Target, glutaredoxin 3 from Pseudomonadota: MPMIEIFSGPNCGYCARAKTLLSERNLAYSDLDISHDENRRELLKRLPRSKTIPQIFIDGEHIGGCEDLEILDQKGELKRLMDPGAQV

Starting design, a 93-residue minibinder: GKLTPEEALEEMLRNGISAREAKRILDKYGDEIFDVVELLKAGKVKQAQALAAALGLSRSEQIVIDRMVEAVYEDPLAFIYFRNYFDQAAKNQ

Here is the predicted structure of the unmutated complex.
Amino acid sequence: MPMIEIFSGPNCGYCARAKTLLSERNLAYSDLDISHDENRRELLKRLPRSKTIPQIFIDGEHIGGCEDLEILDQKGELKRLMDPGAQV
Amino acid sequence: GKLTPEEALEEMLRNGISAREAKRILDKYGDEIFDVVELLKAGKVKQAQALAAALGLSRSEQIVIDRMVEAVYEDPLAFIYFRNYFDQAAKNQ
């Protein structure tokens, strides 16, 4: 199972949308709300110039935001995470 | 204290800058805001001033960017908080 992290926060409809998409695909994720200091510090460590939330990491790699996640979903890449043994 | 998104928007509205316009300015100049802040933190004040001058900013753009540079200098996450607040305020219009 992949390790998925979402940096989220207040006033964030796109955060909710991204979480809903992951849940619909049965992908567990860590919700890292940046209103908490540890999550705030971690986001700044990884993306010191972040301009938006959500920010999504899969197995430590930066995917981007909600739209980037949706693009991966449209390409079938989220399905591949659920079944890592299924190669092309 | 630190400038809040609510205080910043109130000042911008007093200067005739809508929440929608403030958000548009942030989206357009986000990289430059961080570039200016990084130069200032490095003590490169003349380089920061030159970068800002080269942008050819309108009066409205100068007001928004000056406030955002100050806010982001104090807290890099301020960009996210202000942008999201302005976006929500624009949607309520």

The site on the target comprised a loop and helix segment from P10 to Y14, I34, the helical residues R40, L43 and L44, and a loop from L47 to I53. The binder met it mainly with helices 2 and 5. From helix 2, D31, F34, D35 and E38 gathered around the target's positively charged R49 and K51. Binder D75 formed a salt bridge with target R40. Along helix 5, P76 and L77 lay against target L44, F79 against K51, I80 along S50 to I53, and Y81 against I34.

All structures and binding outcomes here were computed, and none was tested by experiment. Each trial mutated the current lead, initially the starting design, and was compared with it.

Trial 1 made R83H in helix 5, and the predicted effect was positive. The arginine had only grazed target K51 and T52, as did the histidine, while binder N84 gained a hydrogen bond to the backbone of target N11. Removing a long, positive side chain from beside a target lysine may have eased repulsion and let the helix settle. This variant became the current lead.

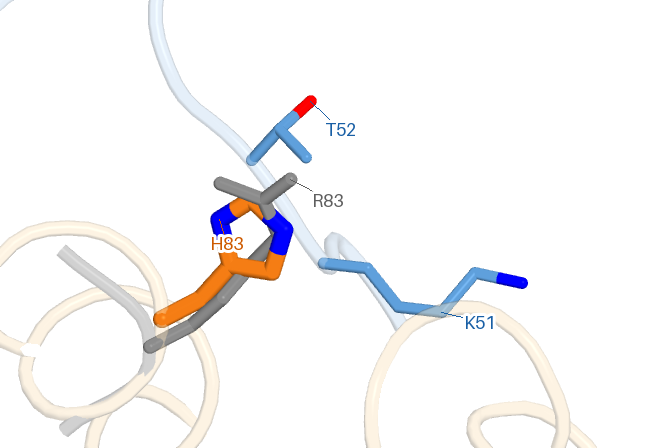
R83H beside target K51 and T52, with the old side chain in gray, the new one in orange and target residues in blue. Only one of the repeated predictions is pictured each time, with dashes for its possible hydrogen bonds; the text follows the consensus of the predictions, so the two can differ.

Trial 2 combined Y81L with the reversion H83R and was predicted to bind far worse. Binder Y81 had rested on target I34 and hydrogen-bonded to R40. Leucine touched target P10, I34, S35 and R40 but could not make that bond, and R83 had no lasting contact. The binder shifted, bringing its L77 against target S50 and K51 but pulling D31 off R49 and K51, and F34 off R49. The new contacts apparently did not make up for that disruption, and neither mutation was kept.

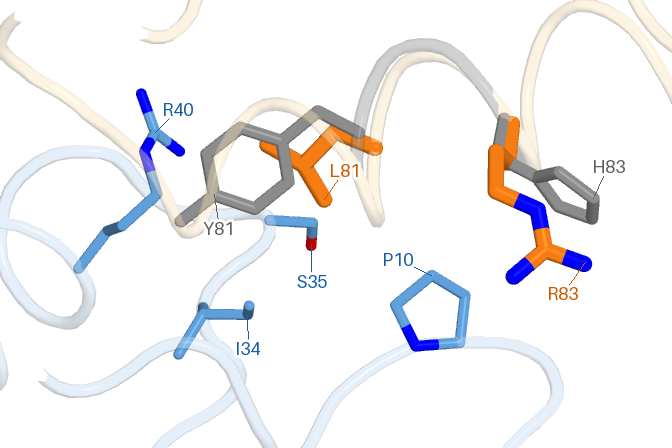
Y81L and H83R with target P10, I34, S35 and R40, the old binder laid onto the new pose.

In trial 3, F34M and E38M in helix 2 brought a large predicted loss. Binder F34 had leaned on target R49 and K51, and E38 had formed a salt bridge with R49. The variant could not be placed reliably on the target. Flexible methionines offer neither a flat ring nor a negative charge, and either absence could have mattered.

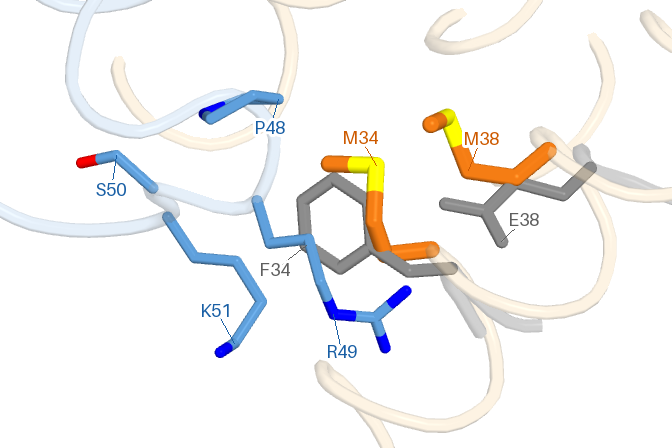
F34M and E38M near target P48, R49, S50 and K51.

Trial 4 paired P76A with F79W in helix 5, giving what was expected to be a much weaker binder. Binder P76 had covered target L44, and F79 had lain against K51. No dependable complex emerged. Alanine may have left the leucine less covered, or tryptophan may have crowded the lysine, but the trial could not separate these possibilities.

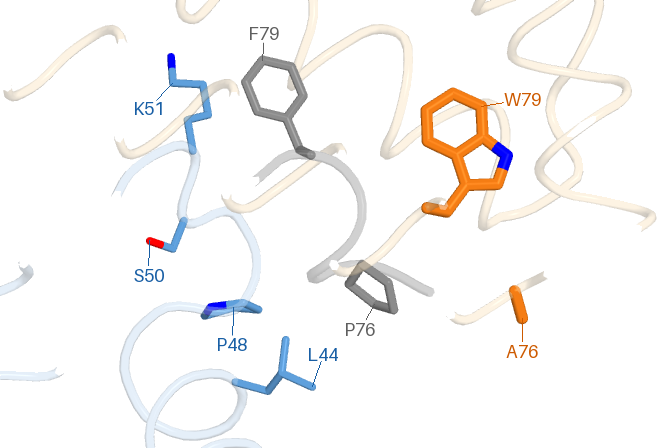
P76A and F79W near target L44, P48, S50 and K51, the variant laid onto the earlier design's pose.

For E38Y alone, in trial 5, the predicted effect was strongly negative. The glutamate had both lain against target R49 and paired with its charge, and with tyrosine the binder's placement became uncertain. An aromatic ring can stack on arginine, but here it seemed a poor substitute for the carboxylate.

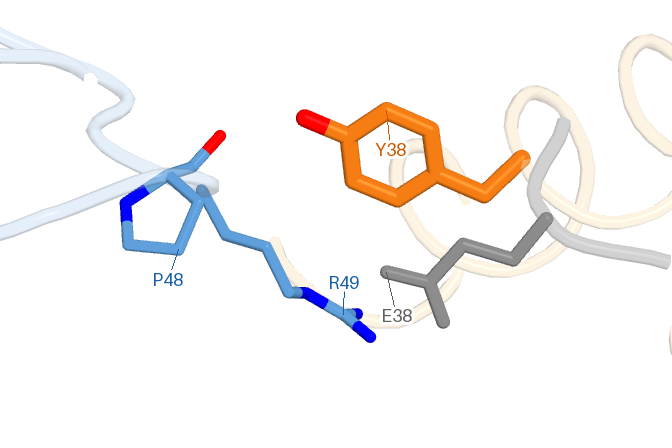
E38Y near target P48 and R49, the variant laid onto the earlier design's pose.

Trial 6 introduced L77F and I80N and was predicted to bind much worse. Binder L77 had sat against target R40 and L44, while I80 stretched along S50 to I53. The model found no convincing arrangement for the variant. A bulkier ring at 77 may not have fitted, and a polar amide at 80 may have been costly to bury.

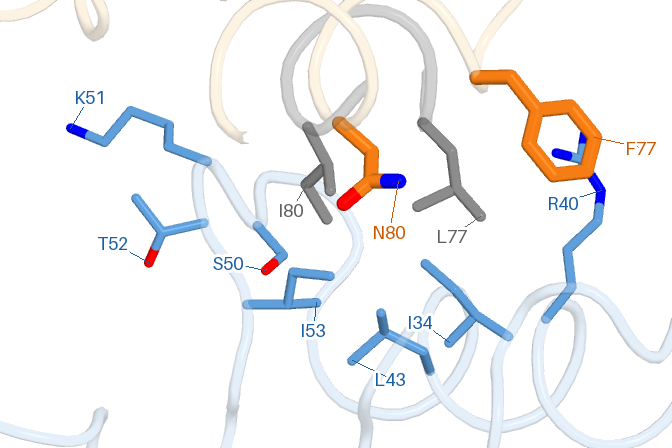
L77F and I80N near target I34, R40, L43 and S50 to I53, the variant laid onto the earlier design's pose.

Trial 7, with I80V and Y81D, produced a predicted gain. Valine, smaller than isoleucine but still branched and hydrophobic, kept the contacts with target S50 to I53. Aspartate gave up the tyrosine's contact with target I34 and replaced its hydrogen bond to R40 with a salt bridge. Binder N84 lost its bond to the target N11 backbone. Charge pairing with R40 was a plausible source of the gain, though a better fit of valine could also have contributed. Both mutations entered the current lead.

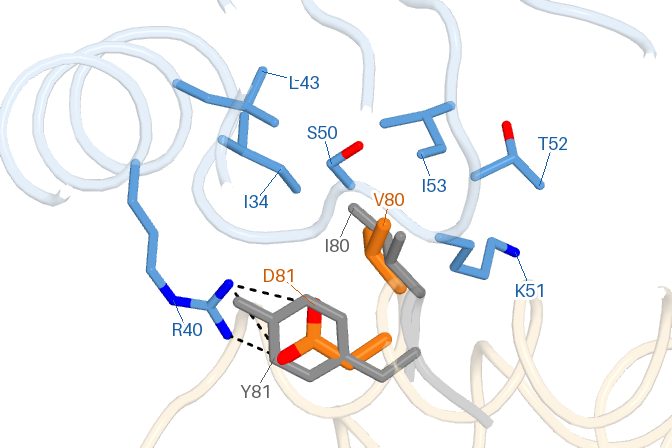
I80V and Y81D with target I34, R40, L43 and S50 to I53.

Trial 8 made K23V in helix 2 and K91R near the end of helix 5, and the result was expected to be a stronger binder. Neither residue at 23 had a persistent target contact. K91 had only brushed target Y14, whereas arginine lay against it and formed a hydrogen bond. Binder H83 also settled onto target T52. These contacts might have helped, but so might an indirect effect of V23. Both mutations were carried forward.

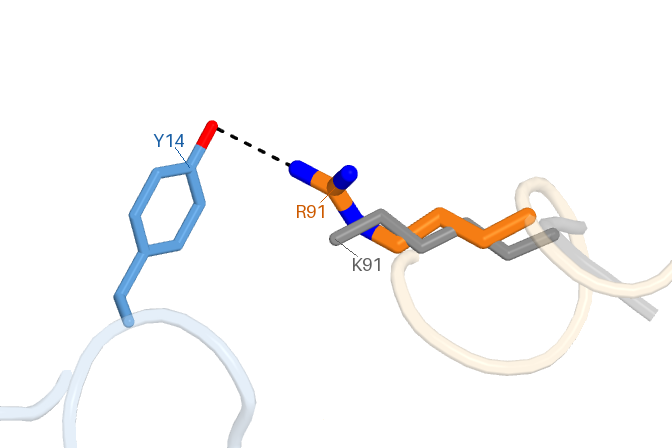
K91R beside target Y14.

F34E, in trial 9, was predicted to bind far worse. Like the phenylalanine, the glutamate lay against target R49, and it added a salt bridge, while binder N84 gained contact with target C12. The contact changes alone did not explain the loss. With binder D31, D35 and E38 already around R49, another acid may have crowded like charges while removing useful nonpolar surface.

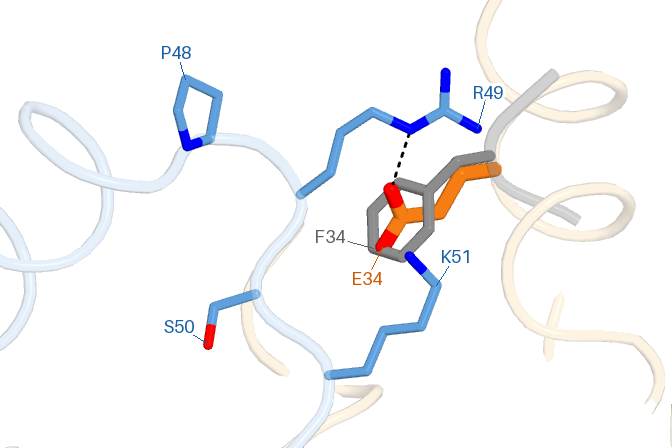
F34E near target P48, R49, S50 and K51.

Trial 10 joined F34Q to Q88T in helix 5, with a strongly negative predicted effect. Glutamine remained against target R49. Binder Q88 had been at the fringe of target N11 and G13, and threonine hydrogen-bonded to the N11 backbone. The binder's L77 backbone also gained a bond to target R40. Since Q34 was neutral, excess charge could not explain this result. Loss of the ring was a common thread with trial 9, although Q88T may have shared the blame.

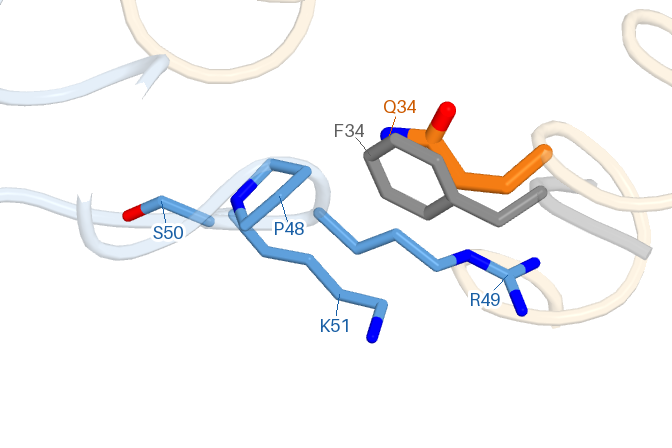
F34Q near target P48, R49, S50 and K51.

Trial 11 tested R91D, which left predicted binding about the same. The arginine's hydrogen bond and close contact with target Y14 disappeared, and aspartate made no lasting contact in their place. Position 91 therefore seemed tolerant, casting doubt on the Y14 contact as the source of trial 8's gain. The current lead retained R91.

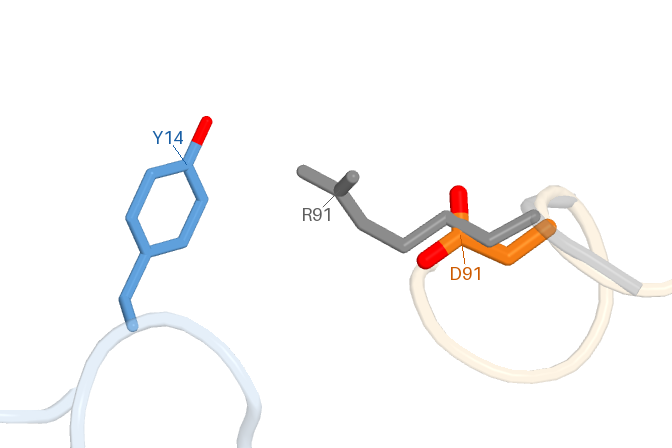
R91D near target Y14.

Trial 12 made F34I, which was expected to be a weaker binder. Isoleucine kept the contact with target R49 and also reached K51, and binder D31 gained a salt bridge with R49. The loss was milder than with glutamate, suggesting that nonpolar character helped but that a branched side chain could not fully replace the flat ring.

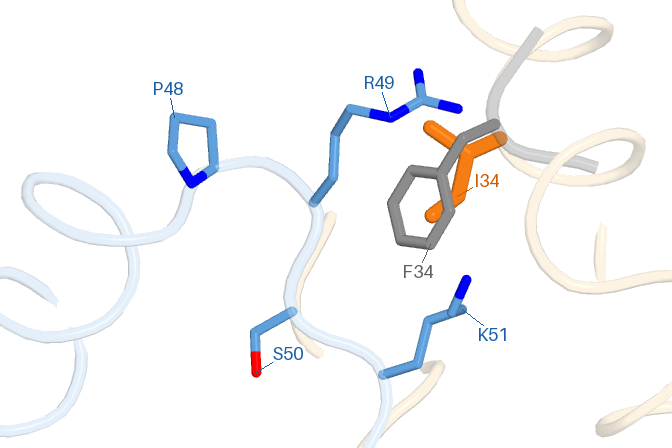
F34I near target P48, R49, S50 and K51.

D35P and D81N together, in trial 13, gave a large predicted loss. The binder's aspartates had formed salt bridges with target R49 and R40, respectively, and without them no trustworthy binding mode was found. Asparagine preserved the size at 81 but not the charge, while proline removed the charge at 35 and may also have distorted helix 2.

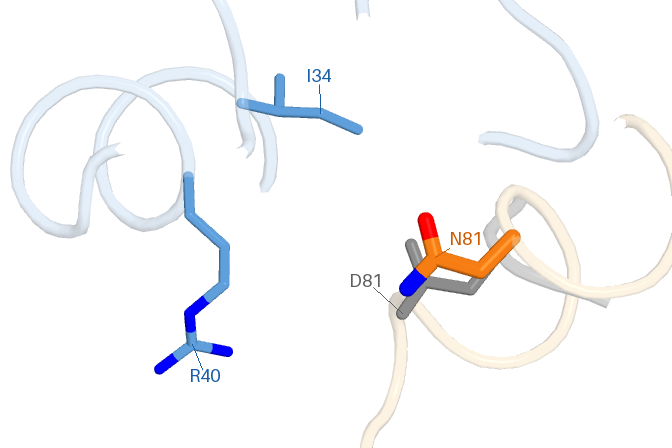
D81N near target I34 and R40.

Trial 14 restored starting residues through V80I and H83R, and the predicted effect was negative. Isoleucine covered target S50 to I53 as valine had, but R83 merely skimmed K51 where histidine had rested on T52. Binder N84 lost a hydrogen bond it had been making to the target P10 backbone, and R91 left target Y14, although F34 gained contact with target K51. The longer side chains may have nudged helix 5 away. This agreed with trial 1 in favoring histidine, without isolating the effect of valine.

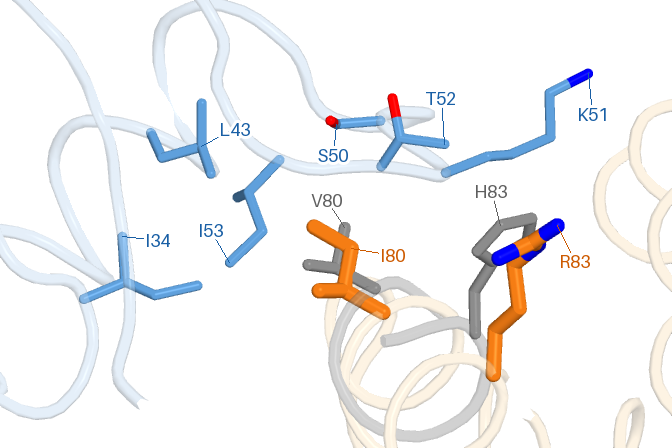
V80I and H83R with target I34, L43 and S50 to I53.

Trial 15 combined E38Q with D75Q, in the loop before helix 5, and was predicted to bind much worse. Binder E38 had paired with target R49, and D75 with R40. With neutral amides at both positions, the complex was no longer modelled with any certainty. Glutamine can still hydrogen-bond, so the result suggested that charge itself mattered at one or both.

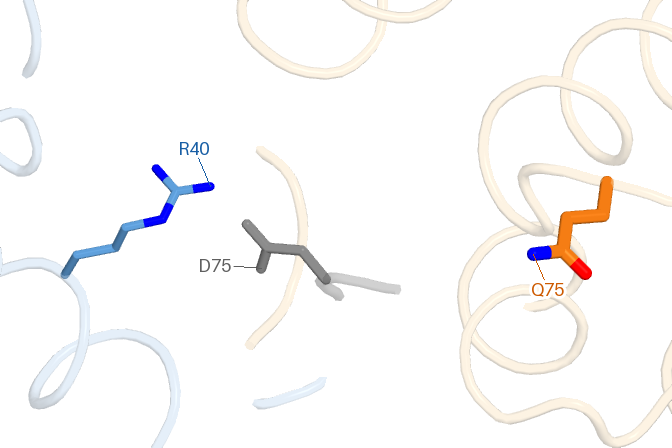
D75Q near target R40, the variant laid onto the earlier design's pose.

Trial 16 brought together F34D and N84F, for a steep predicted loss. Binder F34 had lain on target R49, while N84 had bonded to the P10 backbone and touched I53. The variant had no well-defined position on the target. Aspartate again removed the ring at 34, and phenylalanine at 84 added bulk with no side-chain hydrogen bonding, so either could have been responsible.

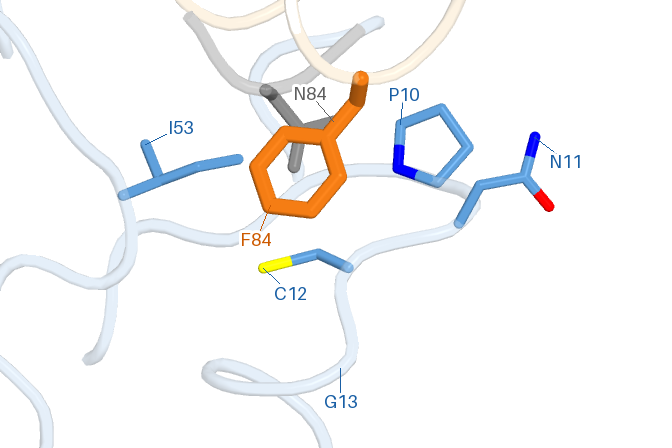
N84F near target P10, N11, C12, G13 and I53.

With F34W in trial 17, the design was expected to be a far weaker binder. Tryptophan kept the contact with target R49 and extended it to P48, so missing contacts were not the explanation. Aromatic character was evidently insufficient. Together with the other substitutions here, this pointed to a close fit for phenylalanine's particular size and shape.

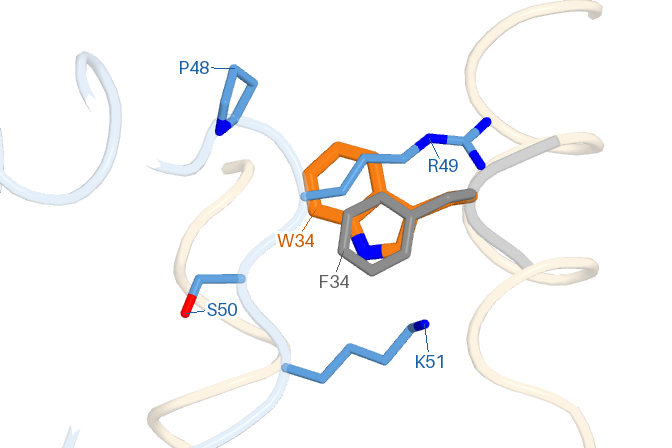
F34W near target P48, R49, S50 and K51.

In trial 18, D31N and E38R had a strongly negative predicted effect. Binder D31 had made a backbone hydrogen bond with target R49 and a salt bridge with K51, while E38 had paired with R49. No credible docked structure resulted. Neutralizing one acid and reversing the other's charge probably undermined the attraction to this basic loop.

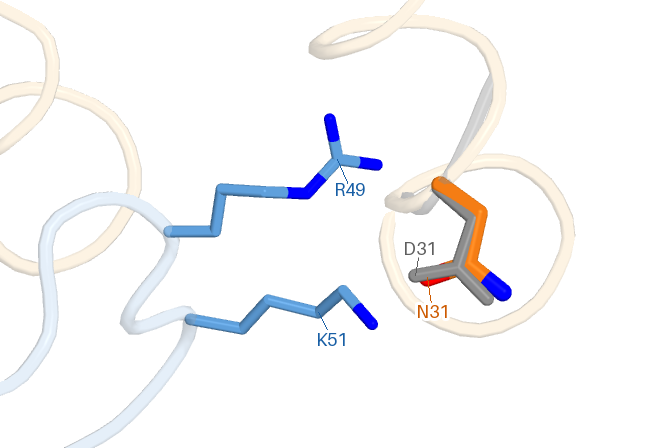
D31N near target R49 and K51, the variant laid onto the earlier design's pose.

Trial 19 made F79Q and D81E and was predicted to bind far worse. Binder F79 had lain against target K51, and D81 had paired with R40. The variant's placement was unreliable. Glutamine removed a nonpolar surface beside the lysine, while glutamate kept the charge but may have carried it too far out. Neither mutation was tested alone.

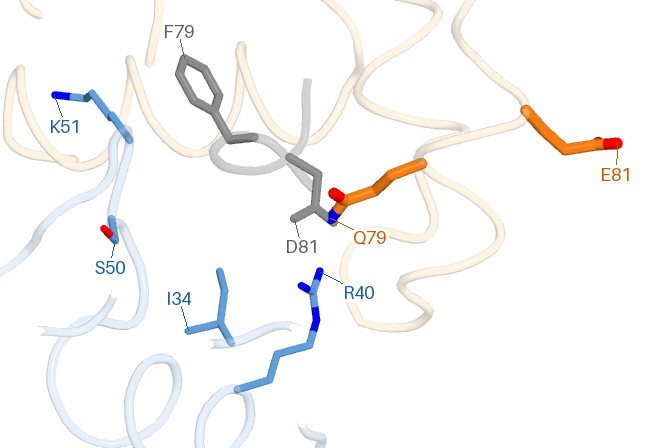
F79Q and D81E near target I34, R40, S50 and K51, the variant laid onto the earlier design's pose.

The best design came from trial 8 and carried K23V, I80V, Y81D, H83 in place of R83, and K91R. It had a confidently modelled interface and was predicted to bind far better than the starting design.

Final design: GKLTPEEALEEMLRNGISAREAVRILDKYGDEIFDVVELLKAGKVKQAQALAAALGLSRSEQIVIDRMVEAVYEDPLAFVDFHNYFDQAARNQ

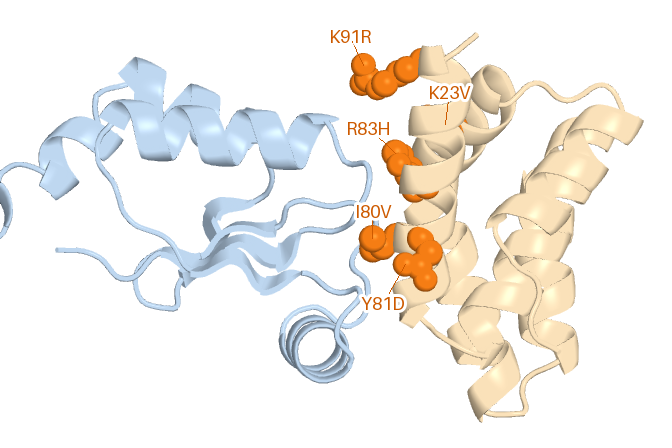
The final complex, with the target in pale blue, the binder in pale orange and side chains that differ from the start as orange spheres.

For this target, the predictions favor acidic residues facing its basic ones: binder D31, D35 and E38 around target R49 and K51, and binder D75 and D81 at target R40. Only E38 among these was replaced on its own, so the others have less direct support. At binder position 34 they favor phenylalanine against target R49, over acidic, branched or larger aromatic side chains.

Along helix 5, the favored design has nonpolar P76 and L77 over target L44, F79 against K51, and a compact hydrophobic residue at 80 along S50 to I53. Histidine is preferred to arginine at 83, and N84 supplies a small polar group near the target P10 backbone. Position 91 appears to allow either charge. The predictions argue against removing the acids, adding positive charge near target R49 and K51, or putting bulky or polar replacements among the close nonpolar contacts, though much of that evidence came from paired mutations. An added salt bridge or hydrogen bond was not enough by itself to signal better predicted binding.